The starting design is a nanobody of 114 residues, set against the UPF0102 protein A2365_01075 from the Parcubacteria group. Its CDR loops meet a largely basic stretch of strand and loop, while its framework leans on a neighbouring helix. All structures and binding outcomes here are computer predictions, not measurements.

Target sequence: MDGKKKKNNKKLGKIGEEMAEDFLKKKGYDVVDRNFRTKWGEIDLVCRKKDVIIFVEVKTRIGEKFGLPEDAFNKDKMFRLRRNADAYMAFNAKQFSSYKIEGVCIVMDERELDRARRIDHYEDLN

Starting nanobody: DVQLQESGGGLVQAGGSLRLSCAASGSLLSFFNVGWWRQAPGKEREFVARINDDGETFLADSVKGRFTISIDSAENTLALQMNRLKPEDTAVYYCFAFSETTYWGQGTQVTVSS

Structure prediction before any mutation:
Amino acid sequence: MDGKKKKNNKKLGKIGEEMAEDFLKKKGYDVVDRNFRTKWGEIDLVCRKKDVIIFVEVKTRIGEKFGLPEDAFNKDKMFRLRRNADAYMAFNAKQFSSYKIEGVCIVMDERELDRARRIDHYEDLN
Amino acid sequence: DVQLQESGGGLVQAGGSLRLSCAASGSLLSFFNVGWWRQAPGKEREFVARINDDGETFLADSVKGRFTISIDSAENTLALQMNRLKPEDTAVYYCFAFSETTYWGQGTQVTVSS
């Protein structure tokens, strides 16, 4: 196995999460938590806009992607996201009345891996 | 049923330091997340600091560089070292432990005078 490729993907994912956080703040999102562990995995970003909590999954890739949203958020991933959301709501249910799940895809420049070529925001993942 | 008890709160001058401690009746290392939230009067609870089960720490932007979170596994206590305190840090600080359910402490008051 190529341990260097896995290490580069983790660094790229962290950079992408920082970009996504910055992007969402500029759209009026308040980032209230990040990288929250559950038994179903990890919630990348927990945001708030008004009285709605918003769970955001961040995807980072190199180069252009022409696929449909389902290529970014398949059935198994959405199941885990909903389980994570339910767990967080049980943790903080008294503070928030409802939630949304959103996605942010960071498309990195293939030649400049610290620059995003495009950021796609999916506001209705269920 | 896990019980959490905070201690170490009090009144401190701006620029000063306090160390909060949270004693637990069950192993803190068995939780996915342990940490601190705080609530100022008339405001919503806000995240302060957390340690996950891998030992990674996470701090709110407002406290980075000033606060440090740690677990003493031998004493089974969670600590929050708070340095260079500001009046804006005035709040009730709550210890929490999370896995499939959440346990909260009763809270300890921290007041930072200017």

Residues are numbered sequentially along each chain, not by an antibody scheme, and belong to the binder unless assigned to the target. F32 and N33 in CDR1 lie along the target's loop from F36 to K39. In CDR2, R50 forms a salt bridge with target D33, while D53 and D54 pair with target R37. Framework residues W37 and W104 join F96, F98 and T102 of CDR3 around the target's helical F91. Each round alters the running best, initially this design.

Round 1. Against the target, the F96V+F98L variant is predicted to perform worse than the running best. Both CDR3 rings rested on target F91, and F98 also touched target F36. Smaller aliphatic side chains may fill this space poorly, but no reliable pose emerges to show it.

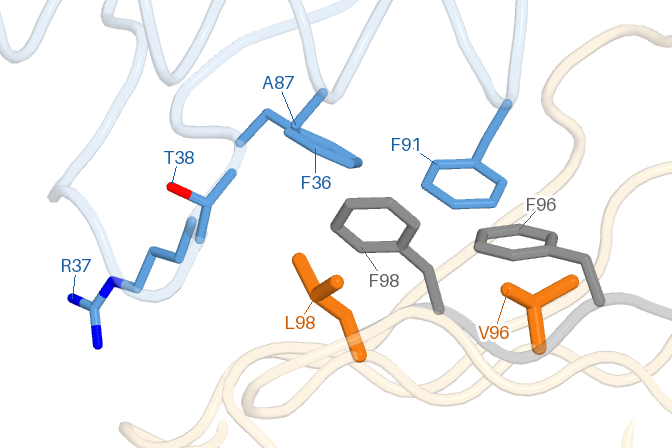
F96V and F98L near target F36 and F91, with old side chains in gray, new ones in orange and target residues in blue. The close-ups each come from a single predicted structure, whose polar contacts are dashed; the text follows the consensus of the predictions, so the two can differ.

Round 2. With F32W+T102R, the binder is expected to bind less strongly. F32 lay against target R37, T38 and K39, and T102 against target F91. The variant has no dependable placement; either the bulkier ring or the added positive charge could be responsible.

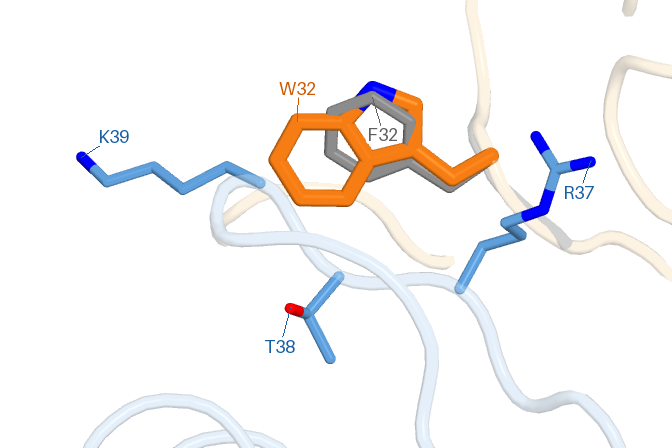
F32W beside target R37, T38 and K39.

Round 3. If F32P+F98Y is made, predicted binding is worse. Proline removes the ring lying along the target loop and constrains CDR1, while tyrosine adds a hydroxyl near target F36 and F91. The pose becomes uncertain, and the two effects cannot be separated.

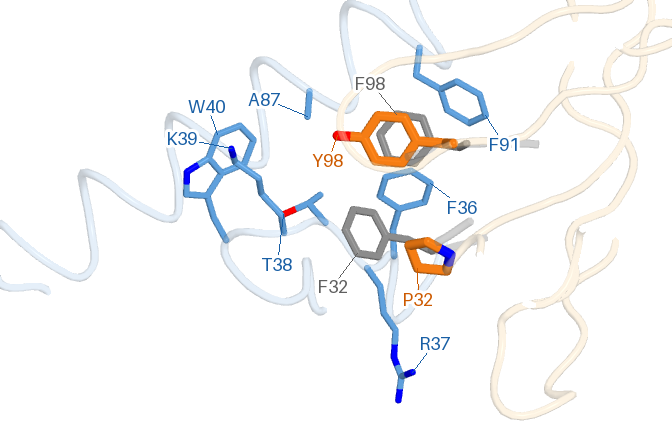
F32P and F98Y with target F36 to W40 and F91.

Round 4. The model suggests that E100L+T102P weakens binding, and it finds no convincing pose. Leucine removes a negative charge beside target K39, and proline may distort CDR3 where it meets target F91.

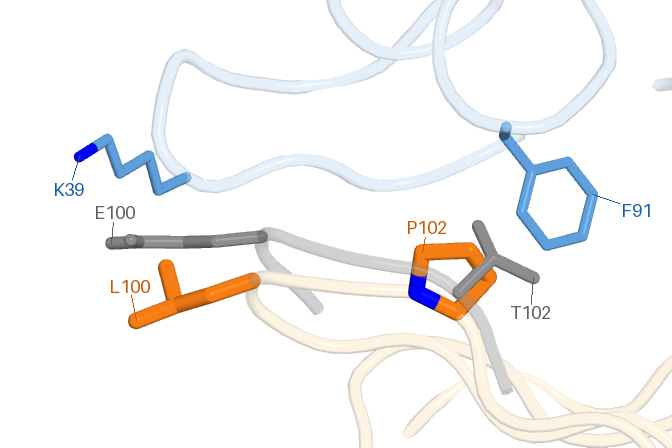
E100L and T102P near target K39 and F91.

Round 5. On this prediction, F32D+F98V would make binding weaker. Aspartate might seem suited to target R37 and K39, but the pair gives up aromatic packing in both CDR1 and CDR3, and the complex no longer settles clearly.

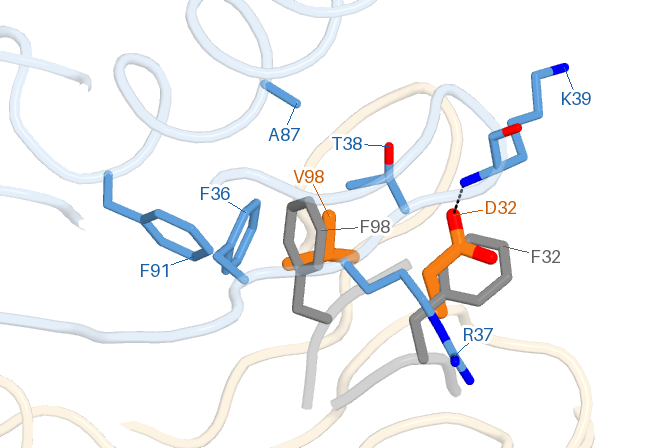
F32D and F98V with target F36 to K39 and F91.

Round 6. The modelled interaction between the target and the F58Y variant is essentially unaffected. Either CDR2 ring rests on target N35, so the hydroxyl seems to add little. Elsewhere F47 meets target D33 and E56 pairs with target K10, without a clear benefit. The starting design remains the running best.

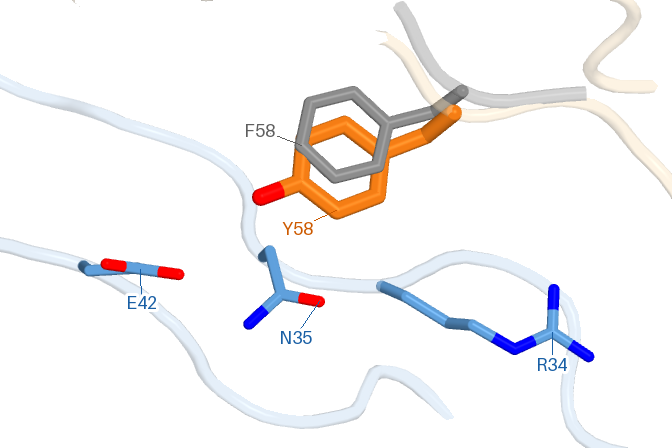
F58Y near target R34, N35 and E42.

Round 7. The N52D variant is predicted to perform worse than the running best. N52 lay against target R37, so an acid looks attractive, yet no trustworthy pose results. Crowding more negative charge beside D53 and D54 may unsettle CDR2.

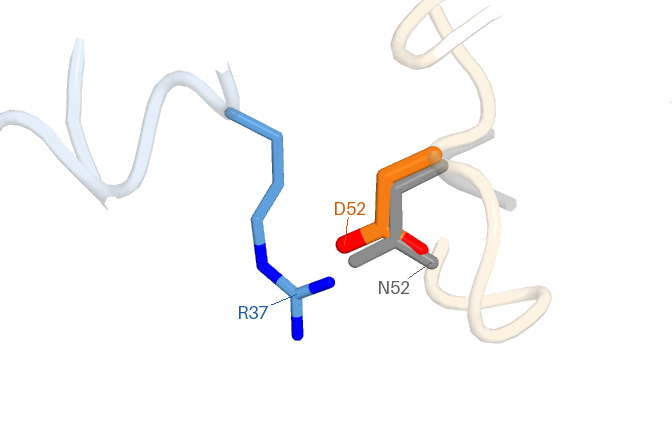
N52D beside target R37.

Round 8. With N52H+L59W, the binder is expected to bind more strongly. Where asparagine only touched target R37, histidine hydrogen-bonds to it and to the backbone of target N35, packing against both. R50 gives up its own bond to that backbone, and E56 pairs with target K10. Position 59 merely grazes target R34 before and after, so histidine is the likelier contributor, though this round does not isolate it. Both changes are carried forward.

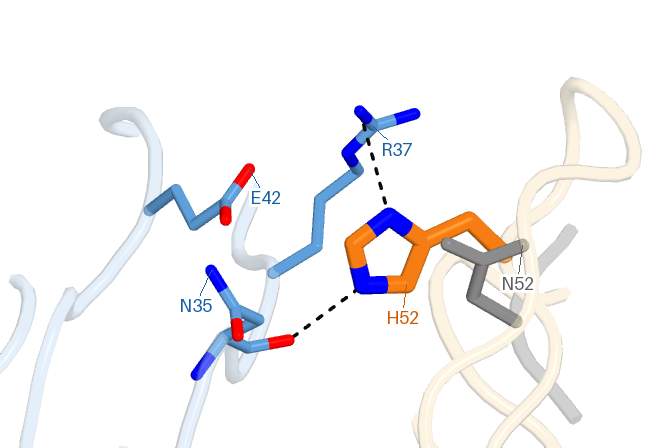
N52H among target N35, R37 and E42.

Round 9. If D53E+F58K is made, predicted binding is far worse, with no credible pose. Glutamate lengthens a side chain already paired with target R37. Lysine replaces the ring on target N35 with a positive charge near target K14 and R34, which may repel it.

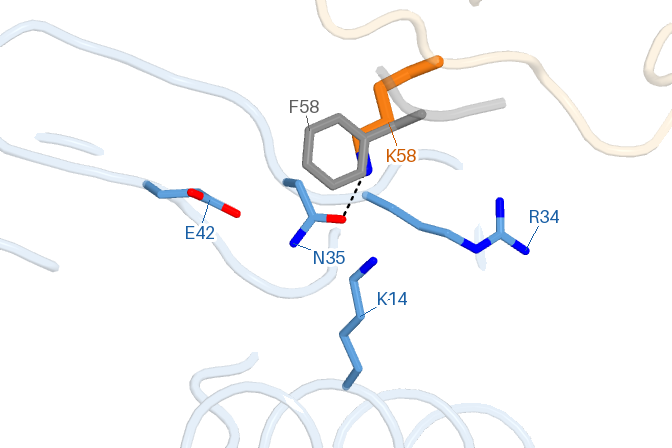
F58K near target K14, R34, N35 and E42.

Round 10. The model suggests that F32Y+F96S strengthens binding. Tyrosine preserves the packing on target R37, T38 and K39. Serine scarcely reaches target F91, while W37 and W104 gain contact with target N92. A smaller residue at 96 may let the framework settle against the helix, but neither change can be credited alone. Both join the running best.

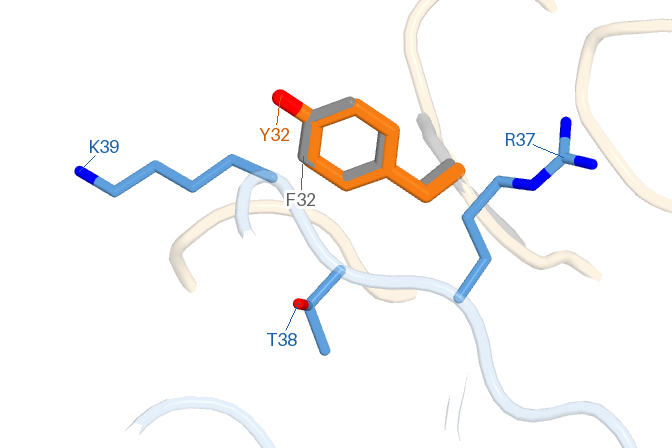
F32Y along target R37, T38 and K39.

Round 11. On this prediction, N33D+F58T would make binding much weaker. N33 hydrogen-bonded to the backbone of target R37, and aspartate lacks its side-chain donor. Threonine also removes the ring from target N35. With no reliable pose, either explanation remains possible.

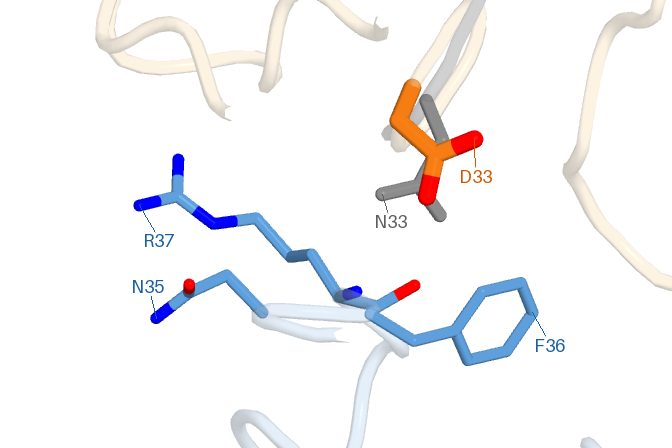
N33D, laid onto the earlier design's pose, near target N35, F36 and R37.

Round 12. The modelled interaction between the target and the D54K variant suffers greatly. Lysine still touches target R37, but a salt bridge becomes a meeting of like charges. H52 also loses its hydrogen bonds to target N35 and R37, suggesting that the repulsion disturbs neighbouring CDR2 contacts.

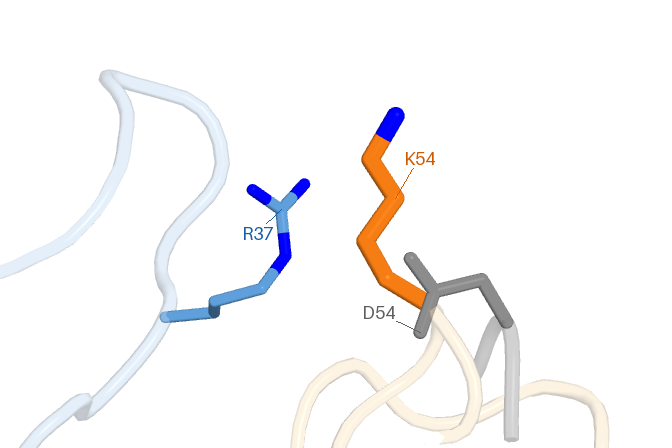
D54K beside target R37.

Round 13. The F58R+S96G variant is predicted to perform worse than the running best. Arginine keeps the contact with target N35, adds a hydrogen bond to it and reaches target R34. However, glycine has no stable contact, W37 leaves target D33 and N92, and E56 loses a salt bridge with target K14. Added positive charge or a looser backbone may outweigh the gains.

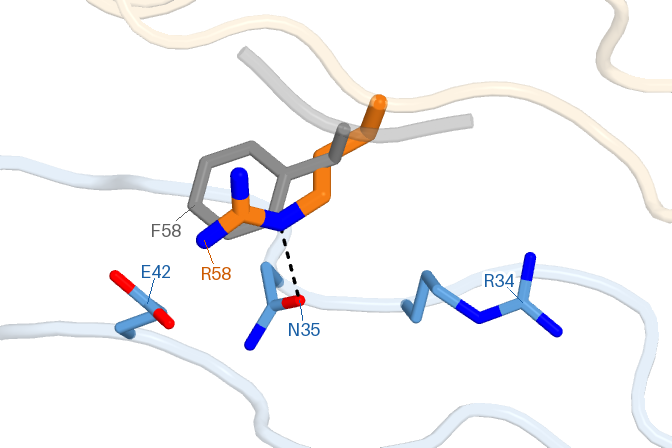
F58R near target R34, N35 and E42.

Round 14. With F98H, the binder is expected to bind more strongly, and this becomes the running best. Histidine keeps phenylalanine's contacts with target F36 and T38 but releases target F91. W37 trades target D33 and N92 for Y88, R45 hydrogen-bonds to the backbone of target F91, and E44 meets target Q95. The smaller, polar ring seems to let the framework sit better on the helix.

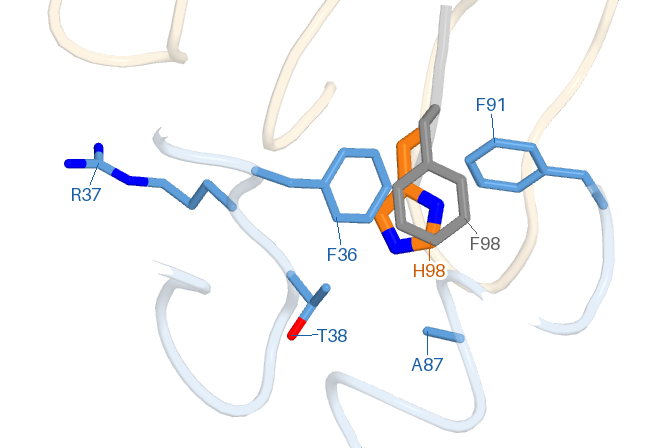
F98H with target F36, T38, A87 and F91.

Round 15. If R50K+H52N is made, predicted binding is far worse. R50 engaged target D33, F36 and the backbone of R34, while H52 held target N35 and R37 and touched target E42. The pose becomes doubtful, plausibly because neighbouring anchors weaken together.

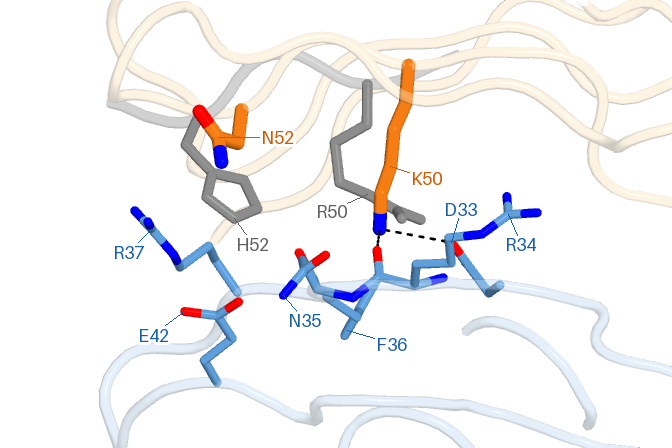
R50K and H52N with target D33 to R37 and E42.

Round 16. The model suggests that Y32V+T102S weakens binding. Serine still touches target F91, but valine reaches only target R37 and T38, missing K39. N33 also loses target F36, and H98 loses target T38. The shorter side chain at 32 may support the loop less well.

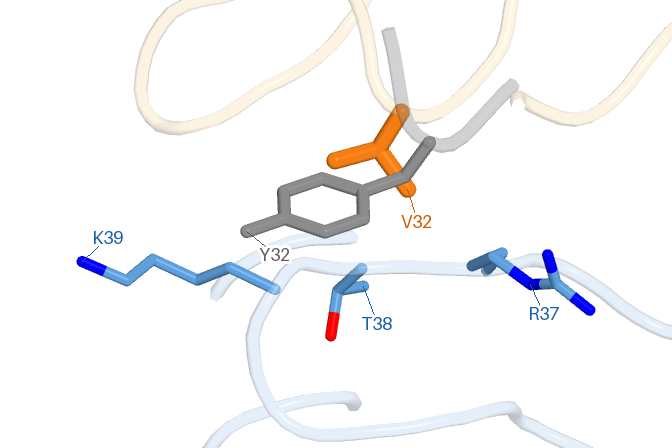
Y32V beside target R37, T38 and K39.

Round 17. On this prediction, R50K+E100D would make binding weaker. Lysine retains the bonds to target D33 and the R34 backbone, but lacks arginine's flat group and loses the packing on target F36. Aspartate hardly reaches target K39, with which E100 had come to form a salt bridge. Both changes preserve charge, so shape and reach probably matter too.

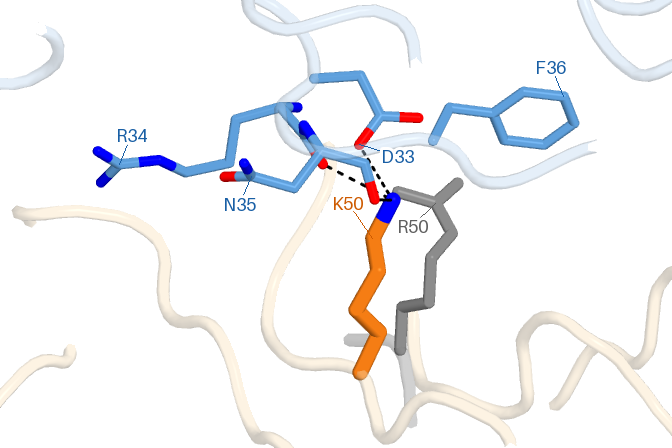
R50K near target D33, R34, N35 and F36.

The best design overall comes from round 14 and carries F32Y+N52H+L59W+F96S+F98H. It is predicted to bind far better than the start, with moderate confidence in the modelled interface.

Final nanobody: DVQLQESGGGLVQAGGSLRLSCAASGSLLSFYNVGWWRQAPGKEREFVARIHDDGETFWADSVKGRFTISIDSAENTLALQMNRLKPEDTAVYYCSAHSETTYWGQGTQVTVSS

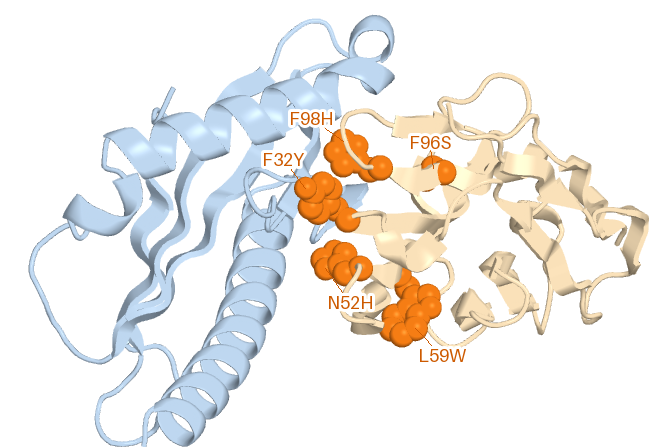
The final complex, with the target in pale blue, the binder in pale orange and side chains that differ from the start as orange spheres.

For this target, the predictions favor a binder that grips the stretch from D33 to K39 while resting its framework on the helix bearing Y88 and F91. CDR2 carries much of that grip: arginine at 50 for target D33 and F36, histidine at 52 for target N35 and R37, aspartates at 53 and 54 for target R37, and phenylalanine or tyrosine at 58. Along the loop, the favored residues are tyrosine at 32, asparagine at 33, histidine at 98 and glutamate at 100. W37, R45, T102 and W104 meet the helix, where serine at 96 is compatible with improved predicted binding.

The clearest things to avoid are a positive charge at 54 and aspartate at 52. Evidence from paired changes also argues, less firmly, against basic residues at 58, lysine at 50, proline at 32 or 102, and replacing the rings at 32 and 98 with non-aromatic side chains.